# Recognition of a HigA antitoxin by a helical minibinder

A protein surface that mixes nonpolar, polar and charged groups poses a chemical problem: a partner must cover the greasy parts without stranding the others away from water. The target here is a bacterial HigA family addiction module antitoxin, and its partner is a 71-residue minibinder.

Target sequence: MRISQYQLAKAINVPARRINEIVHGKRAVTPDTGLRLSRYFGLSERFWLNLQMQYDLEVTKDSLQERLDSEVKPLSCHHSKWI

Starting binder: PPSFDEIIERARRERSLRALRKGVYLYLRERAGALSADELVRIGEAAREIKRSLGLPPNGASPQDDMDFAQ

Folding the sequences together gives this model.
Amino acid sequence: MRISQYQLAKAINVPARRINEIVHGKRAVTPDTGLRLSRYFGLSERFWLNLQMQYDLEVTKDSLQERLDSEVKPLSCHHSKWI
Amino acid sequence: PPSFDEIIERARRERSLRALRKGVYLYLRERAGALSADELVRIGEAAREIKRSLGLPPNGASPQDDMDFAQ
């Protein structure tokens, strides 16, 4: 099935600009939009948010992974300072 | 790397929401997060069809959906 960005936006009752930005990767799927999409397609309420979260997590890991050790110490490393 | 059509067809053939979500995730990595409106619709329809074929309810939380990220 082919559907325009405008038709999808009307089907889930959101501004067309929101769909346009999501389609172009400029906007994350929010809980509001995710719930609307899930209701429209008959999916679990978390389906779209889980997809968005997995994508965001892996992209963030690609850019941050090398700096984590230097910027953030595990709580176990802070234990003596907090007590 | 599989095309979008191959991702959809494999997930339908396997009756697997996990395969659908993983395939779409890998596809998004190749496209910097961009999907067309048509692709969004096709993902949603495929997921609905897979849920129906598995006897899962069309709405509400699914343990399969939730557990896909735990693995």

All structures and binding effects are computed estimates that await experimental confirmation. Mutations are always in the binder, and each design is compared with its parent, the best design so far.

## The two contact helices and their loops

The first design combines I43E and D66E. In helix 3, I43 rests on target F47 and W48, while loop residue D66 forms a salt bridge with target R46. In the model, the pair appears to leave the binder worse at binding. No reliable pose emerges, but burying a carboxylate against aromatic rings is a likely cost.

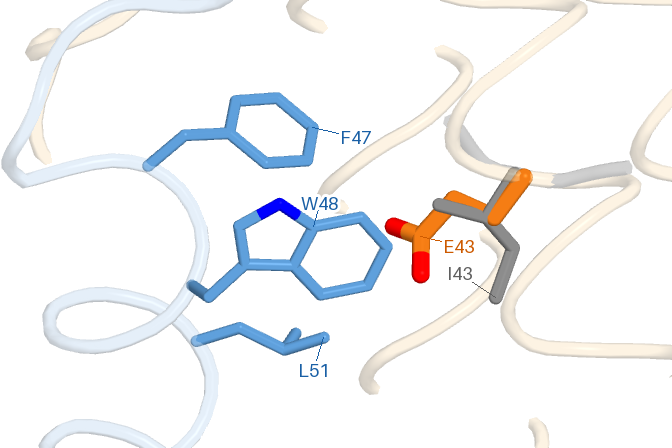
I43E beside target F47, W48 and L51, with the old side chain gray, the new one orange and target residues blue. The close-ups each come from a single predicted structure, whose polar contacts are dashed; the description keeps to bonds found in a majority of the models.

L28I and G33P alter two partners of target Y55: L28 touches it from helix 2, and the loop backbone at G33 hydrogen-bonds to it. With both in place, the modelled binder plausibly binds worse. Its placement is uncertain; proline, rigid and lacking an amide hydrogen, may distort the loop.

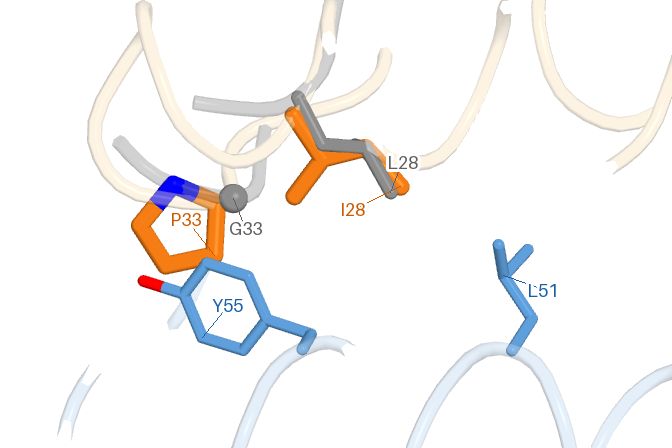
L28I and G33P near target L51 and Y55.

Next come R29K and N59E. In helix 2, R29 lies against target Y55 and pairs with target D62, while loop residue N59 grazes target S38, R39, G42 and L43. The design is predicted to perform like its parent. Lysine keeps both contacts and adds target E58, suggesting that either cation serves. E59 remains peripheral.

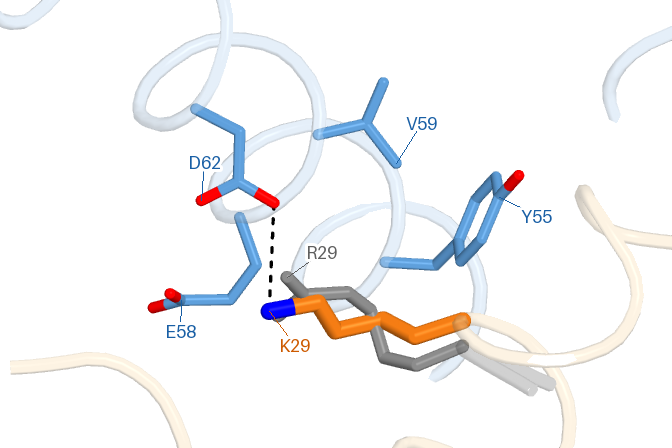
R29K with target Y55, E58 and D62.

G33H changes the glycine bonded to target Y55, and F69I a tail residue lying on target N50, M53 and Q54. Computed binding is essentially unaffected. H33 only brushes target Y55, and I69 retains just target Q54. Polar contacts elsewhere are both lost and gained, perhaps offsetting each other.

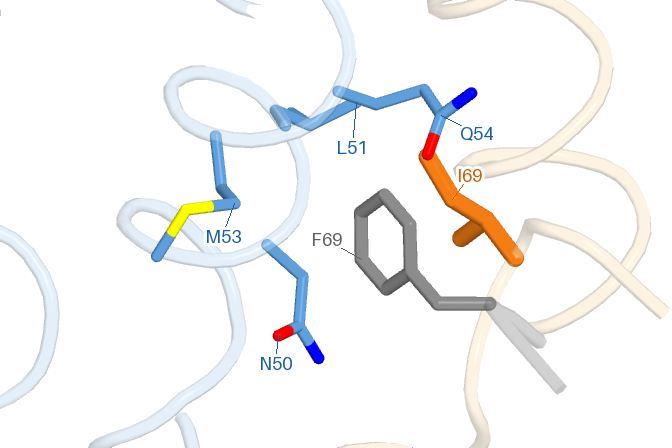
F69I with target N50, M53 and Q54.

R21M and L28I replace helix 2 residues that touch target F47 and Y55, respectively. The prediction is a non-event for binding. Both keep their partners and also reach target L51, to no evident benefit. Tolerance of L28I here points to proline as the earlier problem.

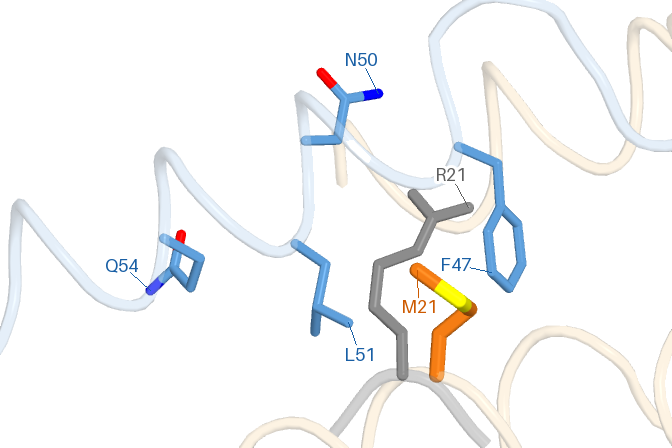
R21M with target F47 and L51.

## Helix 3 and the trailing loop

L40K replaces a helix 3 leucine lying against target L8 and W48, while N59D alters the loop's light contact near target G42. The binder is expected to bind less readily. No dependable pose is found, plausibly because lysine brings charge into a nonpolar pocket.

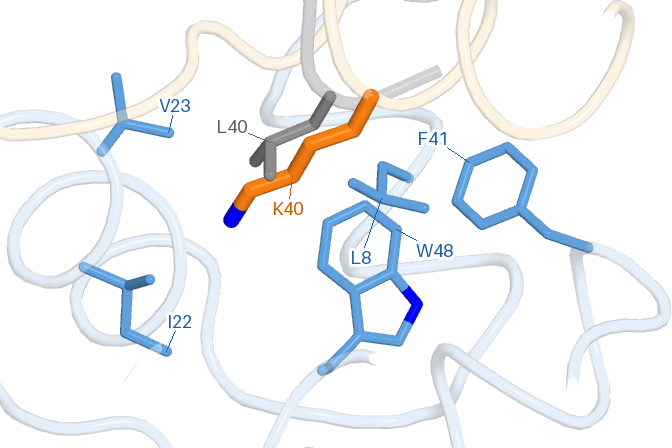
L40K among target L8, F41 and W48.

G44D and K51M both fall in helix 3, where G44 skims target F41, L43 and W48, and K51 skims target G42, L43 and S44. The modelled binder appears worse at binding. Its position is unresolved, though aspartate may be too large and polar for the space over the aromatic rings.

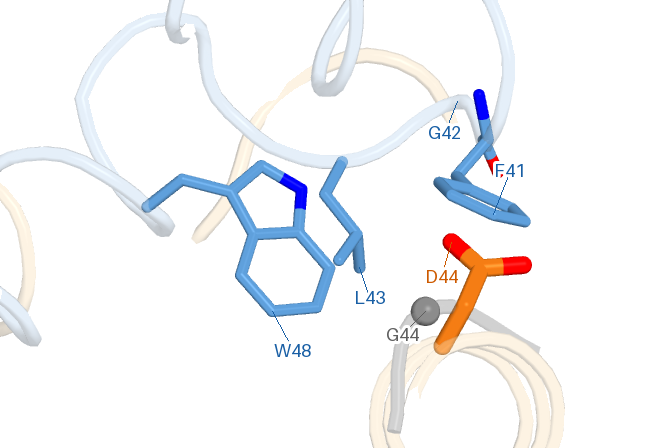
G44D facing target F41, L43 and W48.

K51R revisits that lightly engaged lysine, together with S62D at a loop serine just reaching target S44. By prediction, this binder plausibly binds better, and it becomes the parent. R51 settles on target L43, and binder D62 hydrogen-bonds to target S44, a hydroxyl well suited to a carboxylate. Binder N59 gains bonds to the target backbone and D38 a salt bridge to target R2, although D65 and D66 lose their polar links. Either mutation may seat the loop better.

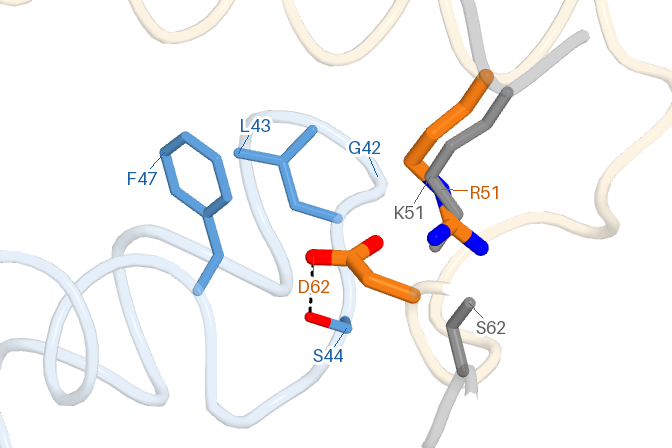
K51R and S62D with target G42, L43 and S44.

G44P changes the glycine near target F41, L43 and W48, while D62S removes the carboxylate bonded to target S44. The design is predicted to underperform its parent by a wide margin. It has no trustworthy pose. Since the starting binder docks with S62, suspicion falls on proline disrupting helix 3.

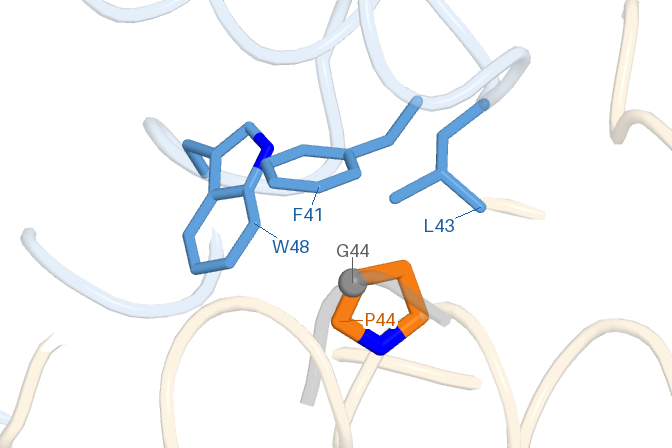
G44P facing target F41, L43 and W48.

## Helix 2 and the interface rim

Y25K replaces a helix 2 tyrosine that lies on target Q54, Y55 and E58 and hydrogen-bonds to the last; R48I replaces a helix 3 contact with target F41. Predicted binding is diminished. K25 loses target Y55 and the hydrogen bond, I48 keeps its partner, and binder N59 loses its hold on the target backbone. Either set of losses could matter.

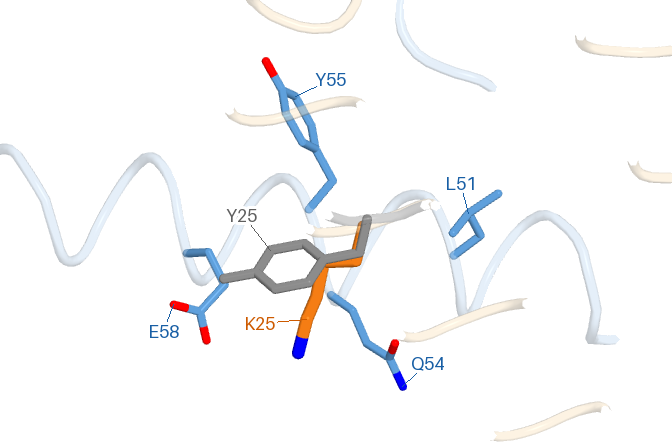
Y25K with target Q54, Y55 and E58.

G33R and D62I alter loop residues hydrogen-bonded to target Y55 and S44, respectively. The computed result is a large loss for binding. Without a credible pose the cause is uncertain: arginine may crowd the turn, and isoleucine's side chain cannot accept a hydrogen bond.

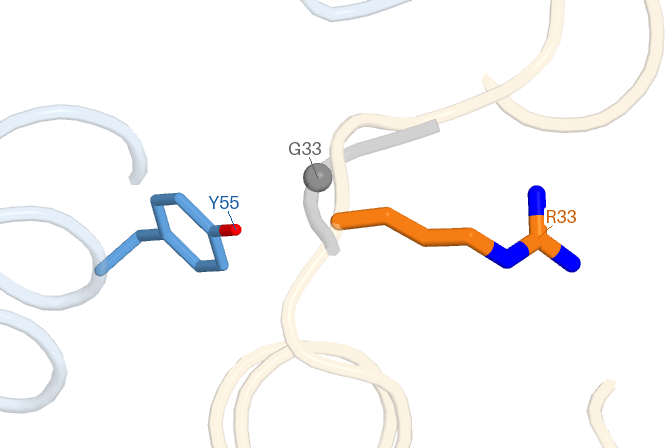
G33R beside target Y55.

G33H returns with D66E. G33 bonds to target Y55, whereas D66 has no steady partner in this parent. The modelled binder plausibly binds about the same. H33 only grazes the tyrosine, and binder L35 loses its backbone bond to target V23, so both bonds seem dispensable. E66 stays unengaged.

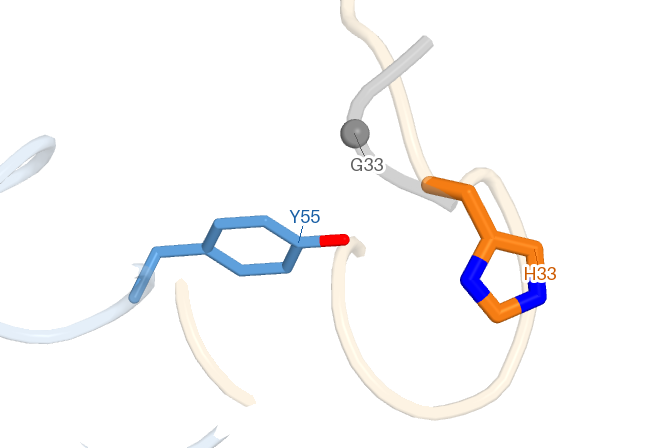
G33H beside target Y55.

Y25E and L28M change neighbours on helix 2, with Y25 covering target Q54, Y55 and E58, and L28 touching target Y55. The design is predicted to outperform its parent and is carried forward. Flexible M28 spans target L51 and Y55, while E25 touches target Q54 but sits near the like charge of target E58. Methionine may fit well enough to offset that repulsion, yet I28 reaches the same partners without a gain, so the contacts leave the result partly unexplained.

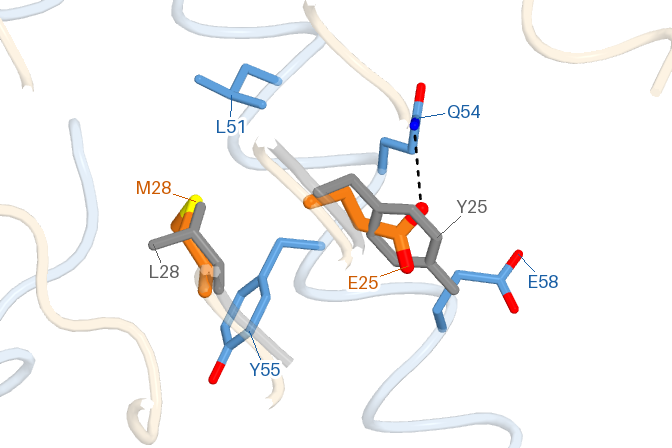
Y25E and L28M with target L51, Q54, Y55 and E58.

A37L enlarges a helix 3 residue resting on target Q5, and A61P changes a loop residue grazing target S44. Computed binding is enhanced, and both mutations are kept. L37 covers target S4 and Q5, while binder L40 shifts from target L8 to target F41. P61 still makes little contact. Added burial, a stiffer loop or both could be responsible.

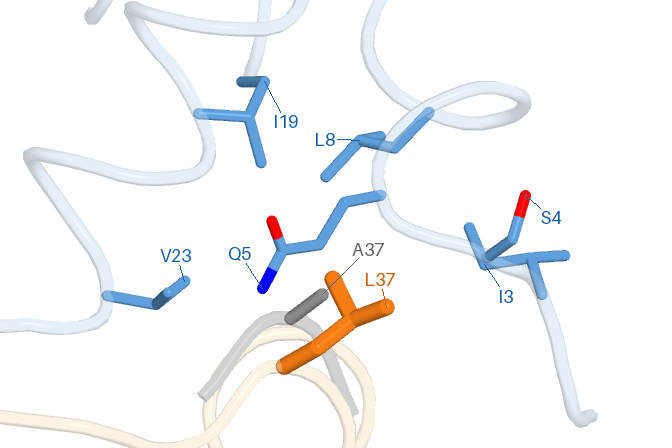
A37L with target S4, Q5 and L8.

L17I alters a helix 2 residue at the edge of target F47, and A32L a loop residue skimming target G25 and Y55. In the prediction, this is a non-event for binding. I17 meets the ring more fully, L32 stays marginal, and binder D65 loses a hydrogen bond to target S44, possibly an even trade.

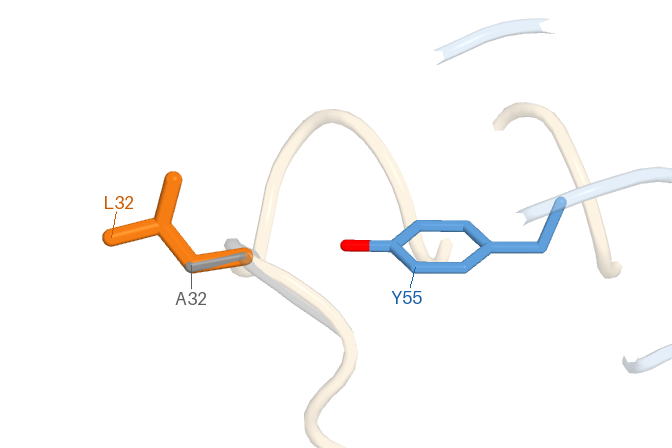
A32L beside target Y55.

## The aromatic patch and the adjoining target loop

L17F is paired with N59Y. L17 brushes target F47, while N59 lies on target G42 and hydrogen-bonds to the backbone of target S38 and L43. The binder is expected to bind less readily. F17 gains no real contact, and Y59 leans on target R39 without those bonds, suggesting that the small amide suits this site better.

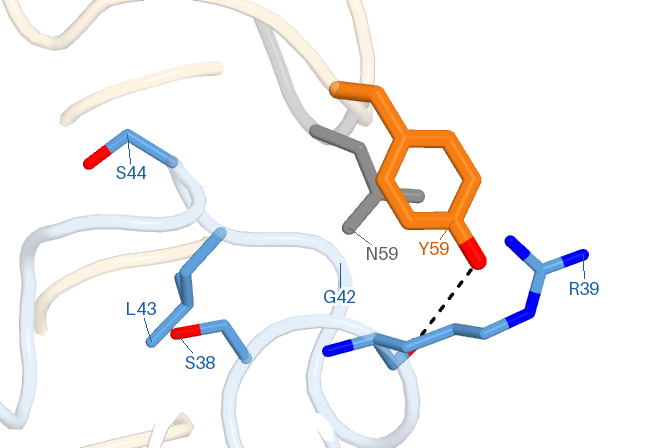
N59Y with target S38, R39, G42 and L43.

L17A trims the same leucine beside target F47, and Q64E changes a loop residue with no steady partner. In the model, the pair appears to leave the binder better at binding, making this the new parent. A17 sits against the ring, and binder R21 gains a hydrogen bond to target Q54. A smaller side chain may let helix 2 approach more closely, although the unengaged E64 could contribute electrostatically.

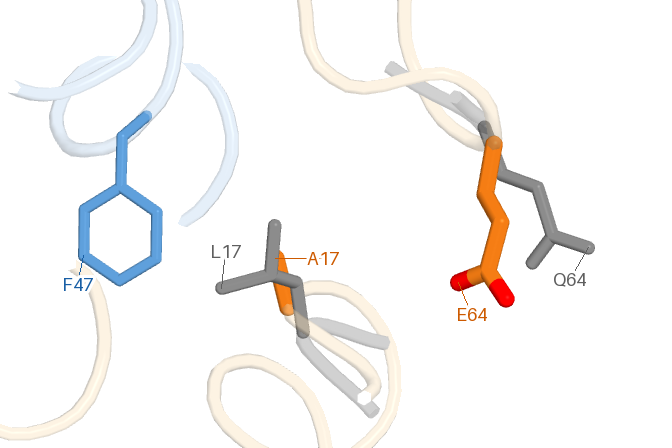
L17A and Q64E, shown with target F47.

P58Q and D62Q replace loop residues lying on target G42 and S44, respectively. The modelled binder plausibly binds worse. Both glutamines keep those contacts, but binder N59 loses its bond to the backbone of target L43, and binder R48 leaves target G42. The original pair may help hold the loop in register.

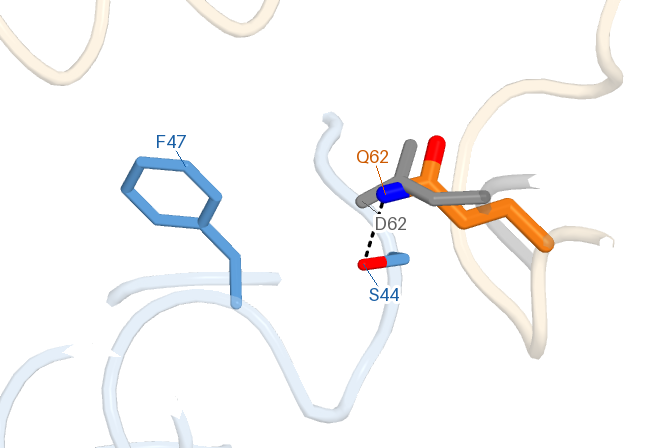
D62Q with target S44 and F47.

I43W and E45F place aromatic rings on helix 3, where I43 touches target F47 and W48, and E45 grazes target M1 and F41. The design is predicted to underperform its parent greatly. W43 additionally reaches target L51, and F45 lies on target M1 and F41. However, binder L40 and V41 lose target F41, and R21 loses its bond to target Q54. The added bulk may displace established packing.

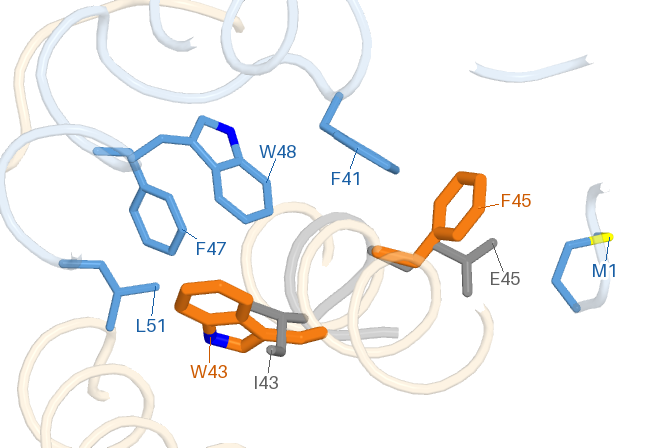
I43W and E45F with target M1, F41, F47, W48 and L51.

## The whole interface

The best design carries L17A, Y25E, L28M, A37L, K51R, A61P, S62D and Q64E. It is predicted to bind far better than the starting binder, with a confidently modelled interface.

Final binder: PPSFDEIIERARRERSARALRKGVELYMRERAGALSLDELVRIGEAAREIRRSLGLPPNGPDPEDDMDFAQ

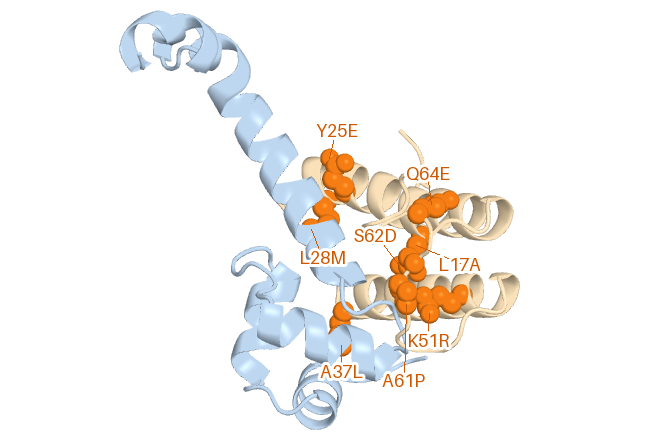
The final complex, with the target pale blue, the binder pale orange and side chains that differ from the start as orange spheres.

Because the mutations come in pairs, preferences at single positions remain inferences. The predictions favor a core of moderately sized aliphatic side chains at binder positions 40, 41 and 43, covering target F41, F47 and W48, with glycine at binder position 44 and leucine at 37. Along helix 2, they favor alanine at 17 and methionine at 28, over target F47, L51 and Y55. They accept glutamate at binder position 25, and either arginine or lysine at 29 opposite target D62.

Around the target loop from G42 to S44, they favor binder R51 and P58 for packing, N59 for backbone hydrogen bonds, and a short acidic side chain at 62. They disfavor designs that put charge or large rings into the helix 3 contact face, proline at binder position 33 or 44, or bulkier residues in place of binder N59 and D62.